User: How does a minibinder grip a site made largely of alanine, glycine and proline, with few large side chains to hold and charges scattered around it? The target is Darcynin 1, from Pseudomonadota.

Target sequence: MTAAKPPVFTLFMLLRSQPAWLALSRAERGAYVAAEVSPILARWPQVGLRFYDAEAFSGRCTDLMVFETADLQAYAFLIDALRDTAFLGRPYFEVLEIIPALEDGYKACEAAA

Starting binder: MSVEEYERAFEELFARAERIARRVEDERERENVERNAEEARDGFRSLLEVARESGGDGLRRLEKAFRDAIEAVEALEEYVEEQAR

In silico complex, binder last:
Amino acid sequence: MTAAKPPVFTLFMLLRSQPAWLALSRAERGAYVAAEVSPILARWPQVGLRFYDAEAFSGRCTDLMVFETADLQAYAFLIDALRDTAFLGRPYFEVLEIIPALEDGYKACEAAA
Amino acid sequence: MSVEEYERAFEELFARAERIARRVEDERERENVERNAEEARDGFRSLLEVARESGGDGLRRLEKAFRDAIEAVEALEEYVEEQAR
């Protein structure tokens, strides 16, 4: 029996920046990310991350973190580590929702048939 | 260590990370590591800037960030060494 390749998930995390984050200068925000967030991201190469500013467009969220991975266990470990930081675990950002999705999932379904 | 010594040490660490990243077999994961390293390097420049402008708290943050970065690079190296199993 041939093992199928695991699917690649895209996970959209909707965020709302909090007053504590907004009080930081841009340099302070960059310094915080370099010191406390980037090392965590580097430990999980299985999970790609892009960060998007949404404040100019959305009344619902201020930012998006978009994760891409075929390894949901690595994703879960990464999220656990991030929630231990002030970034996601205390007052810098509130996580509003996480939306998992598959790009063009119907095409993969048709190919598997 | 001084801010300037940290700057040099981080550049050497990033160069090491780039060499290890090229050994990541999966193309998507390799791209993730390369992008994360570029963003980490940019964020580190902000950390150096803050450290130069702040008193002693800036040096403590640099020390912690450097230790954490070393551990992350070591974990990446272990990952690469185990990916072929």

Advisor: Such a surface generally calls for close packing and backbone hydrogen bonds. All structures and binding changes here are predictions, not measurements.

The binder's second helix lays S46, L47 and V50 along a target helix around A27, G30 and A31, while binder N32 hydrogen-bonds to the backbone of target P45. From the third helix, K64 and E71 form salt bridges with target E36 and R43. Residues are the binder's unless marked as the target's.

User: What do E49→V in the second helix and Y79→F in the third do?

Advisor: The predicted effect is strongly negative. Position 49 loses a glancing contact with target A27. F79 lacks tyrosine's hydroxyl but still rests against target P45 and Q46. Contacts elsewhere are both gained and lost, leaving the drop without a clear explanation.

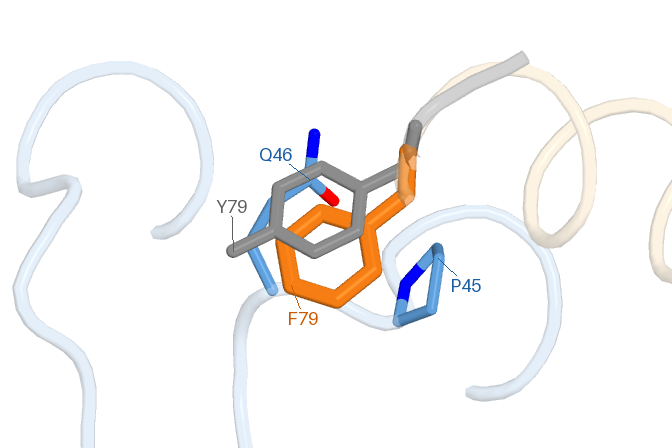
Y79→F near target P45 and Q46, with the old binder overlaid on the new pose, the old side chain gray, the new orange and target residues blue. In every panel, a dashed line is a polar contact in that particular model; the text goes by what most predictions agree on, which may be fewer bonds.

User: What about R35→H in the second helix, with E71→L, A72→V and L76→F in the third?

Advisor: This variant scores far below the start. H35 stays against target R50 without the like-charge pairing, V72 meets target A42, and F76 stays on target P45. However, L71 cannot form the salt bridge with target R43, and the added hydrophobic bulk may not compensate.

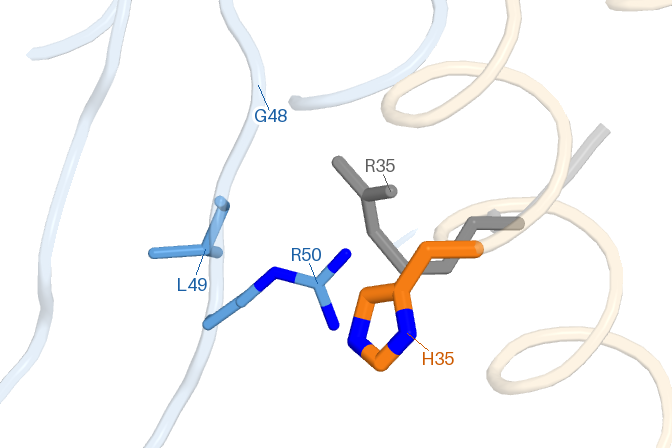
R35→H beside target G48, L49 and R50.

User: And N32→H, N36→Q, L48→A and S54→E, all in the second helix?

Advisor: They are predicted to weaken binding greatly, and no reliable bound arrangement emerges. In the start, N36 grazes target L41, while L48 and S54 make no lasting target contact. Disturbing N32's hydrogen bond to target P45 is one possible cause.

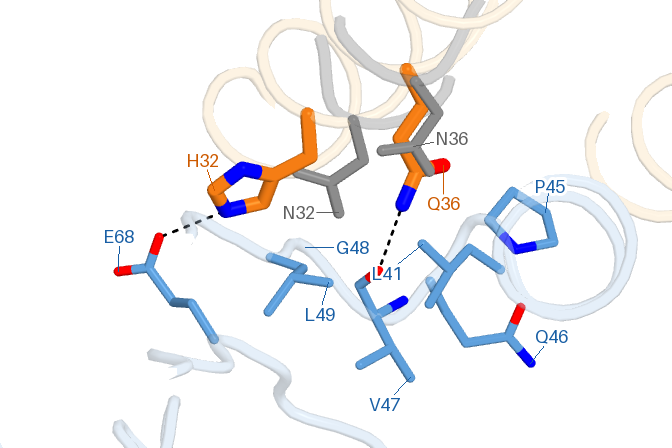
N32→H and N36→Q around target L41, P45 and G48.

User: How do R28→E, E29→L, A40→L and G43→S fare on that helix?

Advisor: The variant is expected to be a much weaker binder, and its placement is uncertain. Glutamate at 28 could repel target E68, which the arginine lies against. The other substitutions alter the contact with target P45 and add bulk near target S38 and G30, so no single cause stands out.

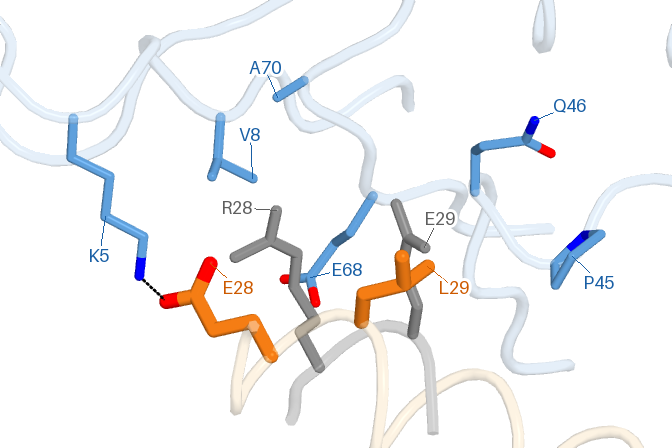
E29→L and R28→E near target V8, P45, Q46 and E68.

User: What happens with E29→Q, N32→M, K64→Y and E71→Q?

Advisor: Predicted binding falls far below the start, with no dependable model of the complex. Methionine cannot reproduce N32's side-chain hydrogen bond, and neutral residues at 64 and 71 cannot form salt bridges with target E36 and R43. These losses may add up.

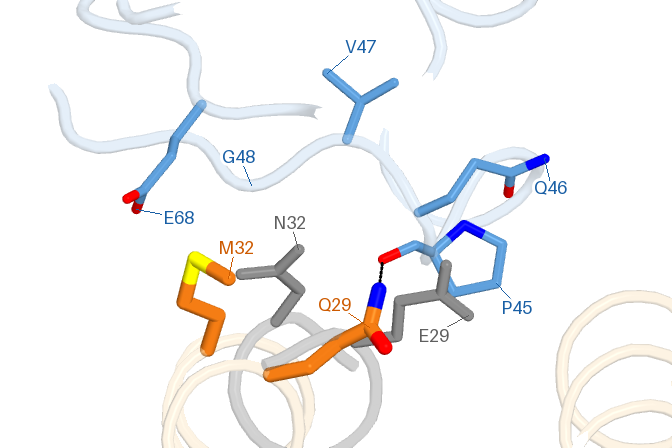
N32→M and E29→Q beside target P45, Q46 and G48.

User: Suppose lysines come in through A40→K and E71→K?

Advisor: The predicted effect is sharply negative, and the binder cannot be placed reliably. K71 turns a partner of target R43 into a like charge, while K40 puts a long side chain where alanine skims target S38. Repulsion or crowding could be responsible.

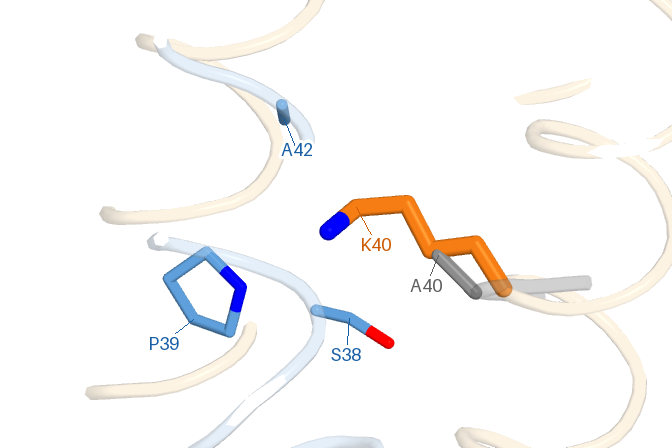
A40→K near target S38, P39 and A42.

User: What about N36→Q with Y79→K?

Advisor: This pair is predicted to strengthen binding and becomes the running best. Glutamine, a methylene longer than asparagine, reaches the backbone of target L41 and hydrogen-bonds to it. K79 gives up tyrosine's packing against target P45 and Q46, and A65 and L76 lose contacts too. The new bond plausibly outweighs those losses, though neither substitution is tested alone.

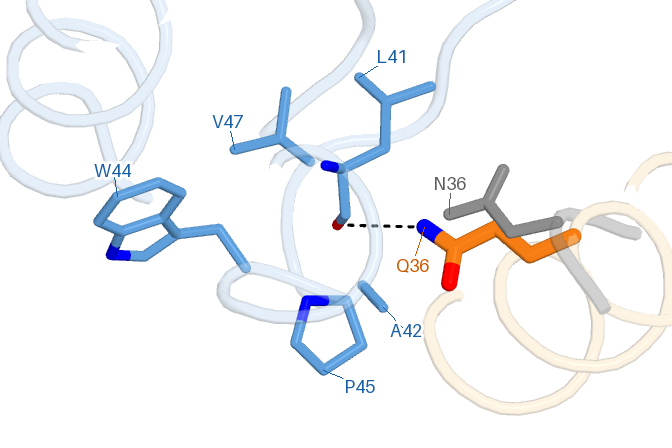
N36→Q among target L41, A42, W44, P45 and V47.

User: From there, what do R28→E, E29→L, K64→E and D68→E do?

Advisor: The variant scores far below the running best. R28, by now in a salt bridge with target E68, becomes an acid that hardly reaches it. E64 likewise trades attraction to target E36 for a like charge. Positions 29 and 68 still touch target P45 and P39, so the charge reversals are the likelier cause.

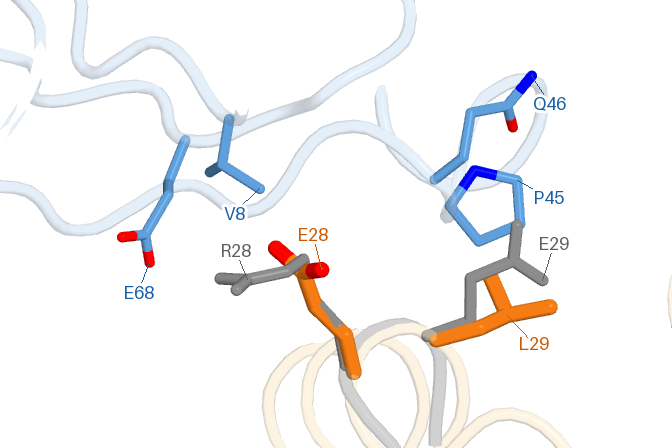
E29→L and R28→E with target V8, P45, Q46 and E68.

User: And L47→I with K64→L?

Advisor: A much weaker binder is expected. I47 keeps the contact with target A31 and adds target A34, but L64 loses the salt bridge to target E36 and finds no replacement. That loss may matter, as may isoleucine's lower preference for helices.

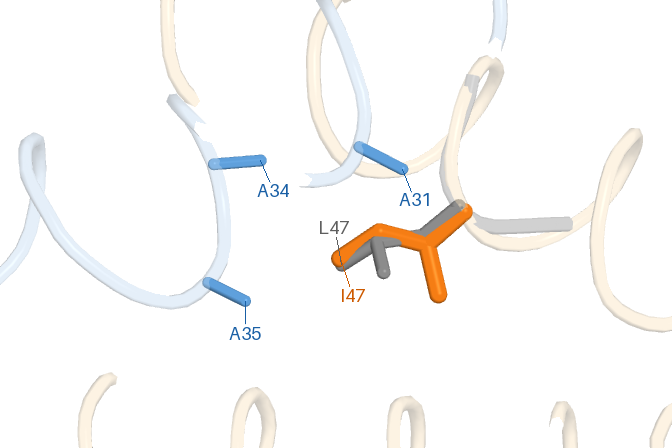
L47→I against target A31, A34 and A35.

User: How about N32→H, G43→V, S46→T and L47→A?

Advisor: Together they are predicted to weaken binding severely, leaving no trustworthy pose. Histidine may disrupt the hydrogen bond to target P45, and alanine offers target A31 less surface. Branched residues at 43 and 46 might also fit poorly near target G30.

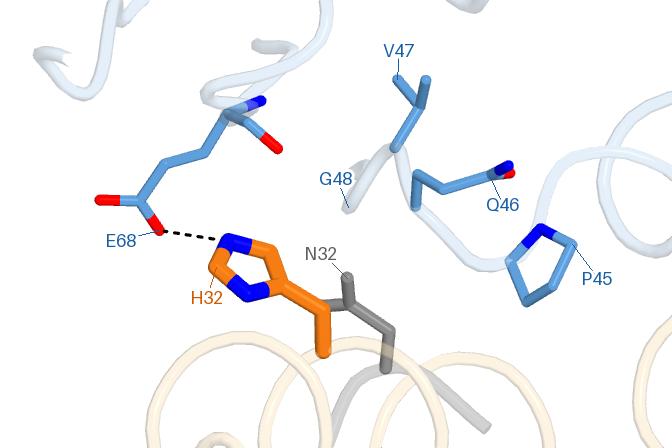
N32→H near target P45, G48 and E68.

User: What follows from Q36→R and D68→S?

Advisor: The predicted effect is large and negative. R36 lies against target L41, but its hydrogen bond goes to the backbone of target V47 instead. S68 still touches target P39. The shifted bond or the added positive charge may be unfavorable, though the contacts do not settle it.

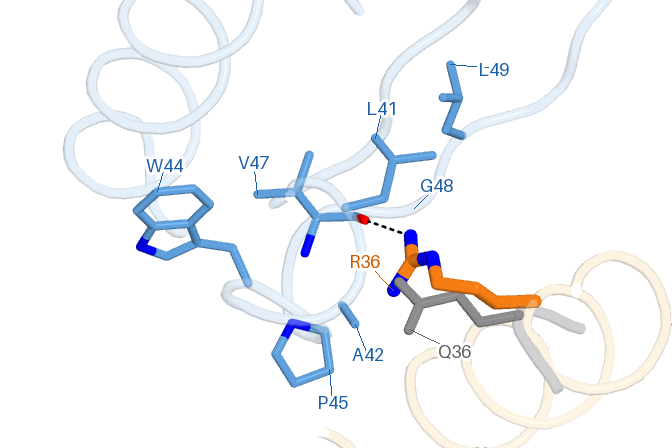
Q36→R among target L41, P45, V47 and L49.

User: What about R28→V and K64→R?

Advisor: This variant scores far below the running best. R64 preserves the salt bridge with target E36, whereas the short, neutral V28 loses both the packing against target V8 and the bridge to target E68. That points toward position 28 as the cause.

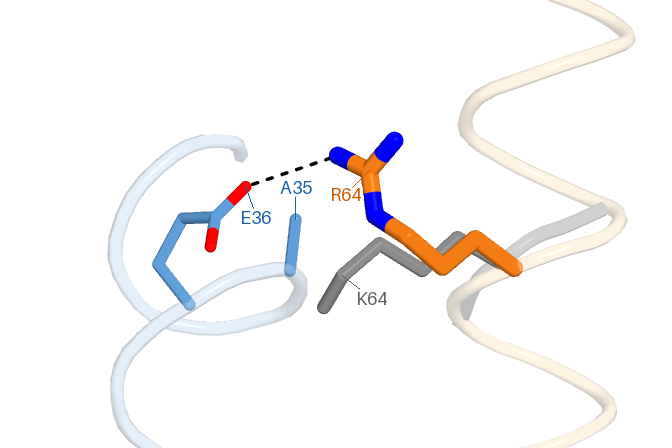
K64→R beside target A35 and E36.

User: And R35→E, with R61→H in the third helix?

Advisor: Binding is predicted to be far weaker, with no well-defined complex. R35 sits near target R50, so an acid might seem suitable, but the arginine also packs against that residue and may be useful despite its charge. R61 only brushes target A31, Y32 and A35, and its share is unknown.

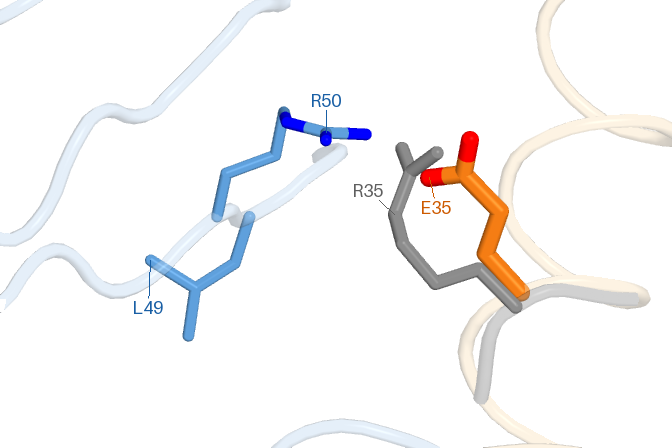
R35→E beside target L49 and R50.

User: What do E29→L, D42→E, G43→P and A72→G do?

Advisor: The predicted effect is positive, and all four carry forward into the running best. Where glycine scarcely reaches the target, P43 packs against target G30, V33 and A34. Proline often strains a helix, but its compact ring may fill the space over this patch. L29 keeps target P45 while losing target Q46, and E42 and G72 make no stable target contact. Proline is thus the likeliest contributor, although it is not isolated.

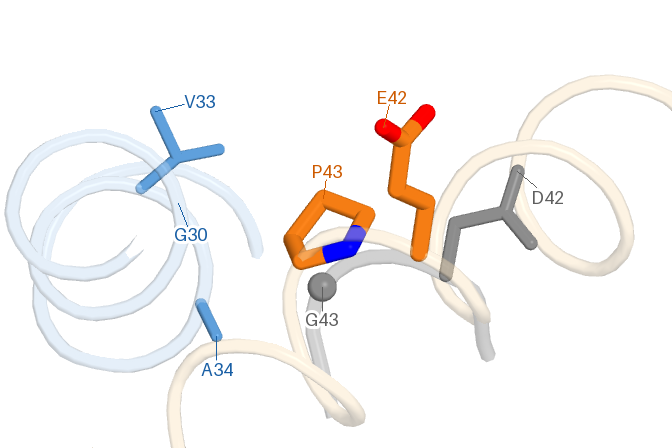
G43→P and D42→E near target G30, V33 and A34.

User: How does that design respond to E4→D in the first helix, plus P43→S, S46→D and D68→S?

Advisor: It is expected to become a weaker binder. S43 retains target V33 and A34 but loses target G30, and K64 loses a hydrogen bond it now makes to the backbone of target A35. D46 and S68 keep their packing partners, and position 4 stays off the interface. Looser packing at 43 may contribute.

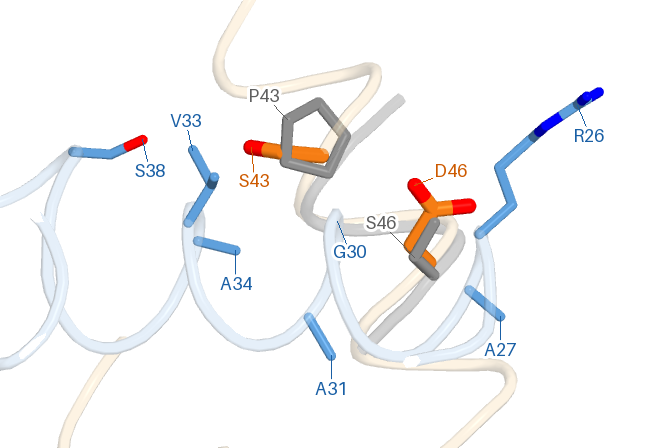
P43→S and S46→D along target A27, G30, V33 and A34.

User: What about N32→W, V33→M, S46→L and R61→Y?

Advisor: The variant scores far below the running best and has no credible docked pose. Tryptophan removes the amide that bonds to target P45, while methionine and leucine enlarge residues already touching target P45 and G30. Crowding is plausible, and the role of tyrosine at the peripheral position 61 is unclear.

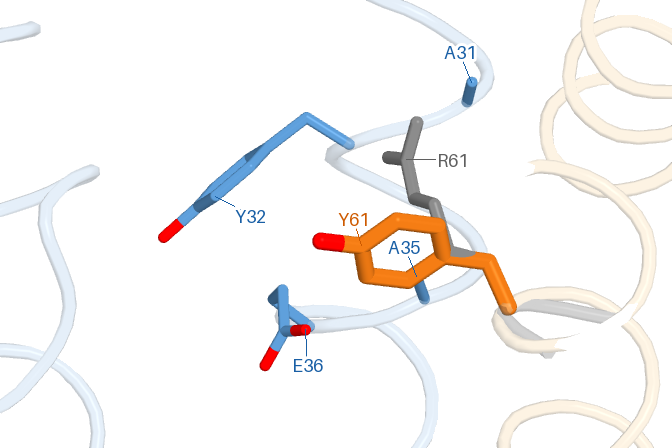
R61→Y near target A31, Y32, A35 and E36, with the variant overlaid on the earlier design's pose.

User: And E42→S, P43→S, S46→D and A65→G?

Advisor: These are predicted to weaken binding. S43 again loses target G30, G65 gives up a faint contact, and binder V33 comes off target P45. S42 remains out of contact. Both variants sharing P43→S and S46→D decline, suggesting a cost from losing the ring, placing an acid against target A27 and G30, or both.

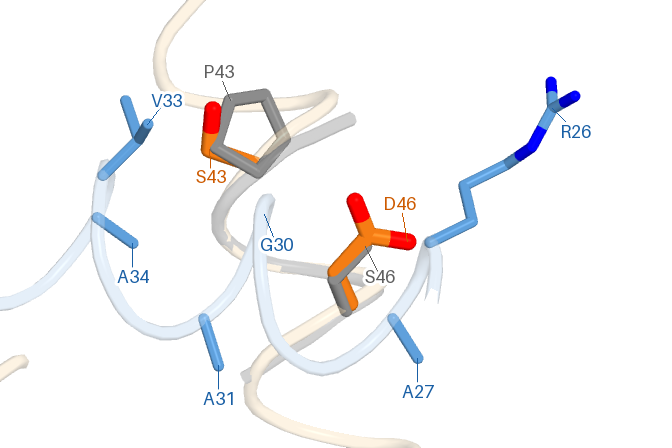
P43→S and S46→D beside target R26, A27, G30 and A34.

User: What happens with E39→N in the second helix and D68→S?

Advisor: Predicted binding is essentially unchanged, so the running best stays. Position 39 loses a marginal contact with target L49, and S68 packs against target P39 as aspartate does. K64's bond to the backbone of target A35 disappears, suggesting that neither it nor the charge at 68 is essential.

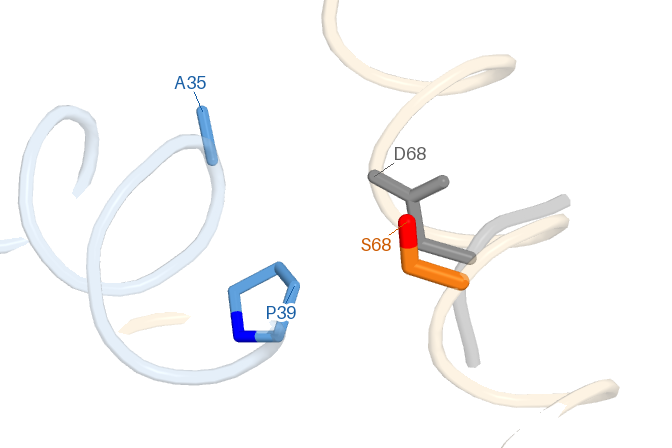
D68→S near target A35 and P39.

User: Which design is best overall, and what does this target want?

Advisor: The best carries N36→Q and Y79→K, followed by E29→L, D42→E, G43→P and A72→G. It is expected to bind more strongly than the start, and its interface is modelled with confidence.

Final binder: MSVEEYERAFEELFARAERIARRVEDERLRENVERQAEEAREPFRSLLEVARESGGDGLRRLEKAFRDAIEGVEALEEKVEEQAR

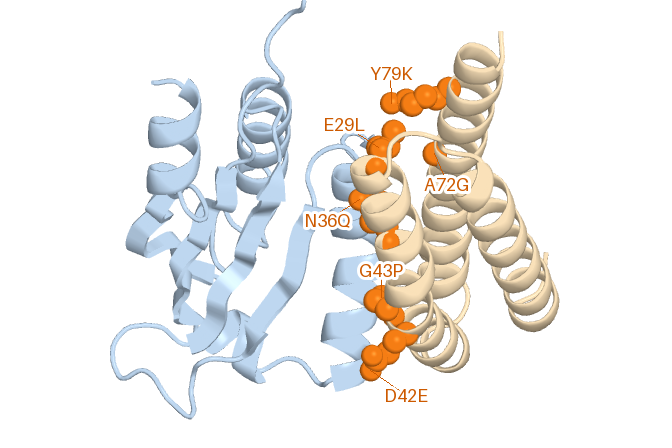
The whole final complex, with the target pale blue, the binder pale orange and side chains that differ from the start as orange spheres.

The predictions favor an interface carried by the second helix. At one end, they favor amides that reach the target's backbone, N32 to target P45 and Q36 to target L41, alongside R28 paired with target E68. L29 and V33 cover target P45, and R35 rests against target R50. Farther along, they favor close, uncharged packing, with compact P43 and S46 and hydrophobic F44, L47 and V50 covering the target helix from A27 to A34. The third helix adds K64 near target A35 and E36, and position 68 on target P39, where aspartate or serine appears acceptable.

The predictions disfavor variants that remove the positive charge at 28, 35 or 64, put larger residues at 32 or arginine at 36, or combine serine at 43 with aspartate at 46. Because every variant changes several residues, each of these preferences remains an inference.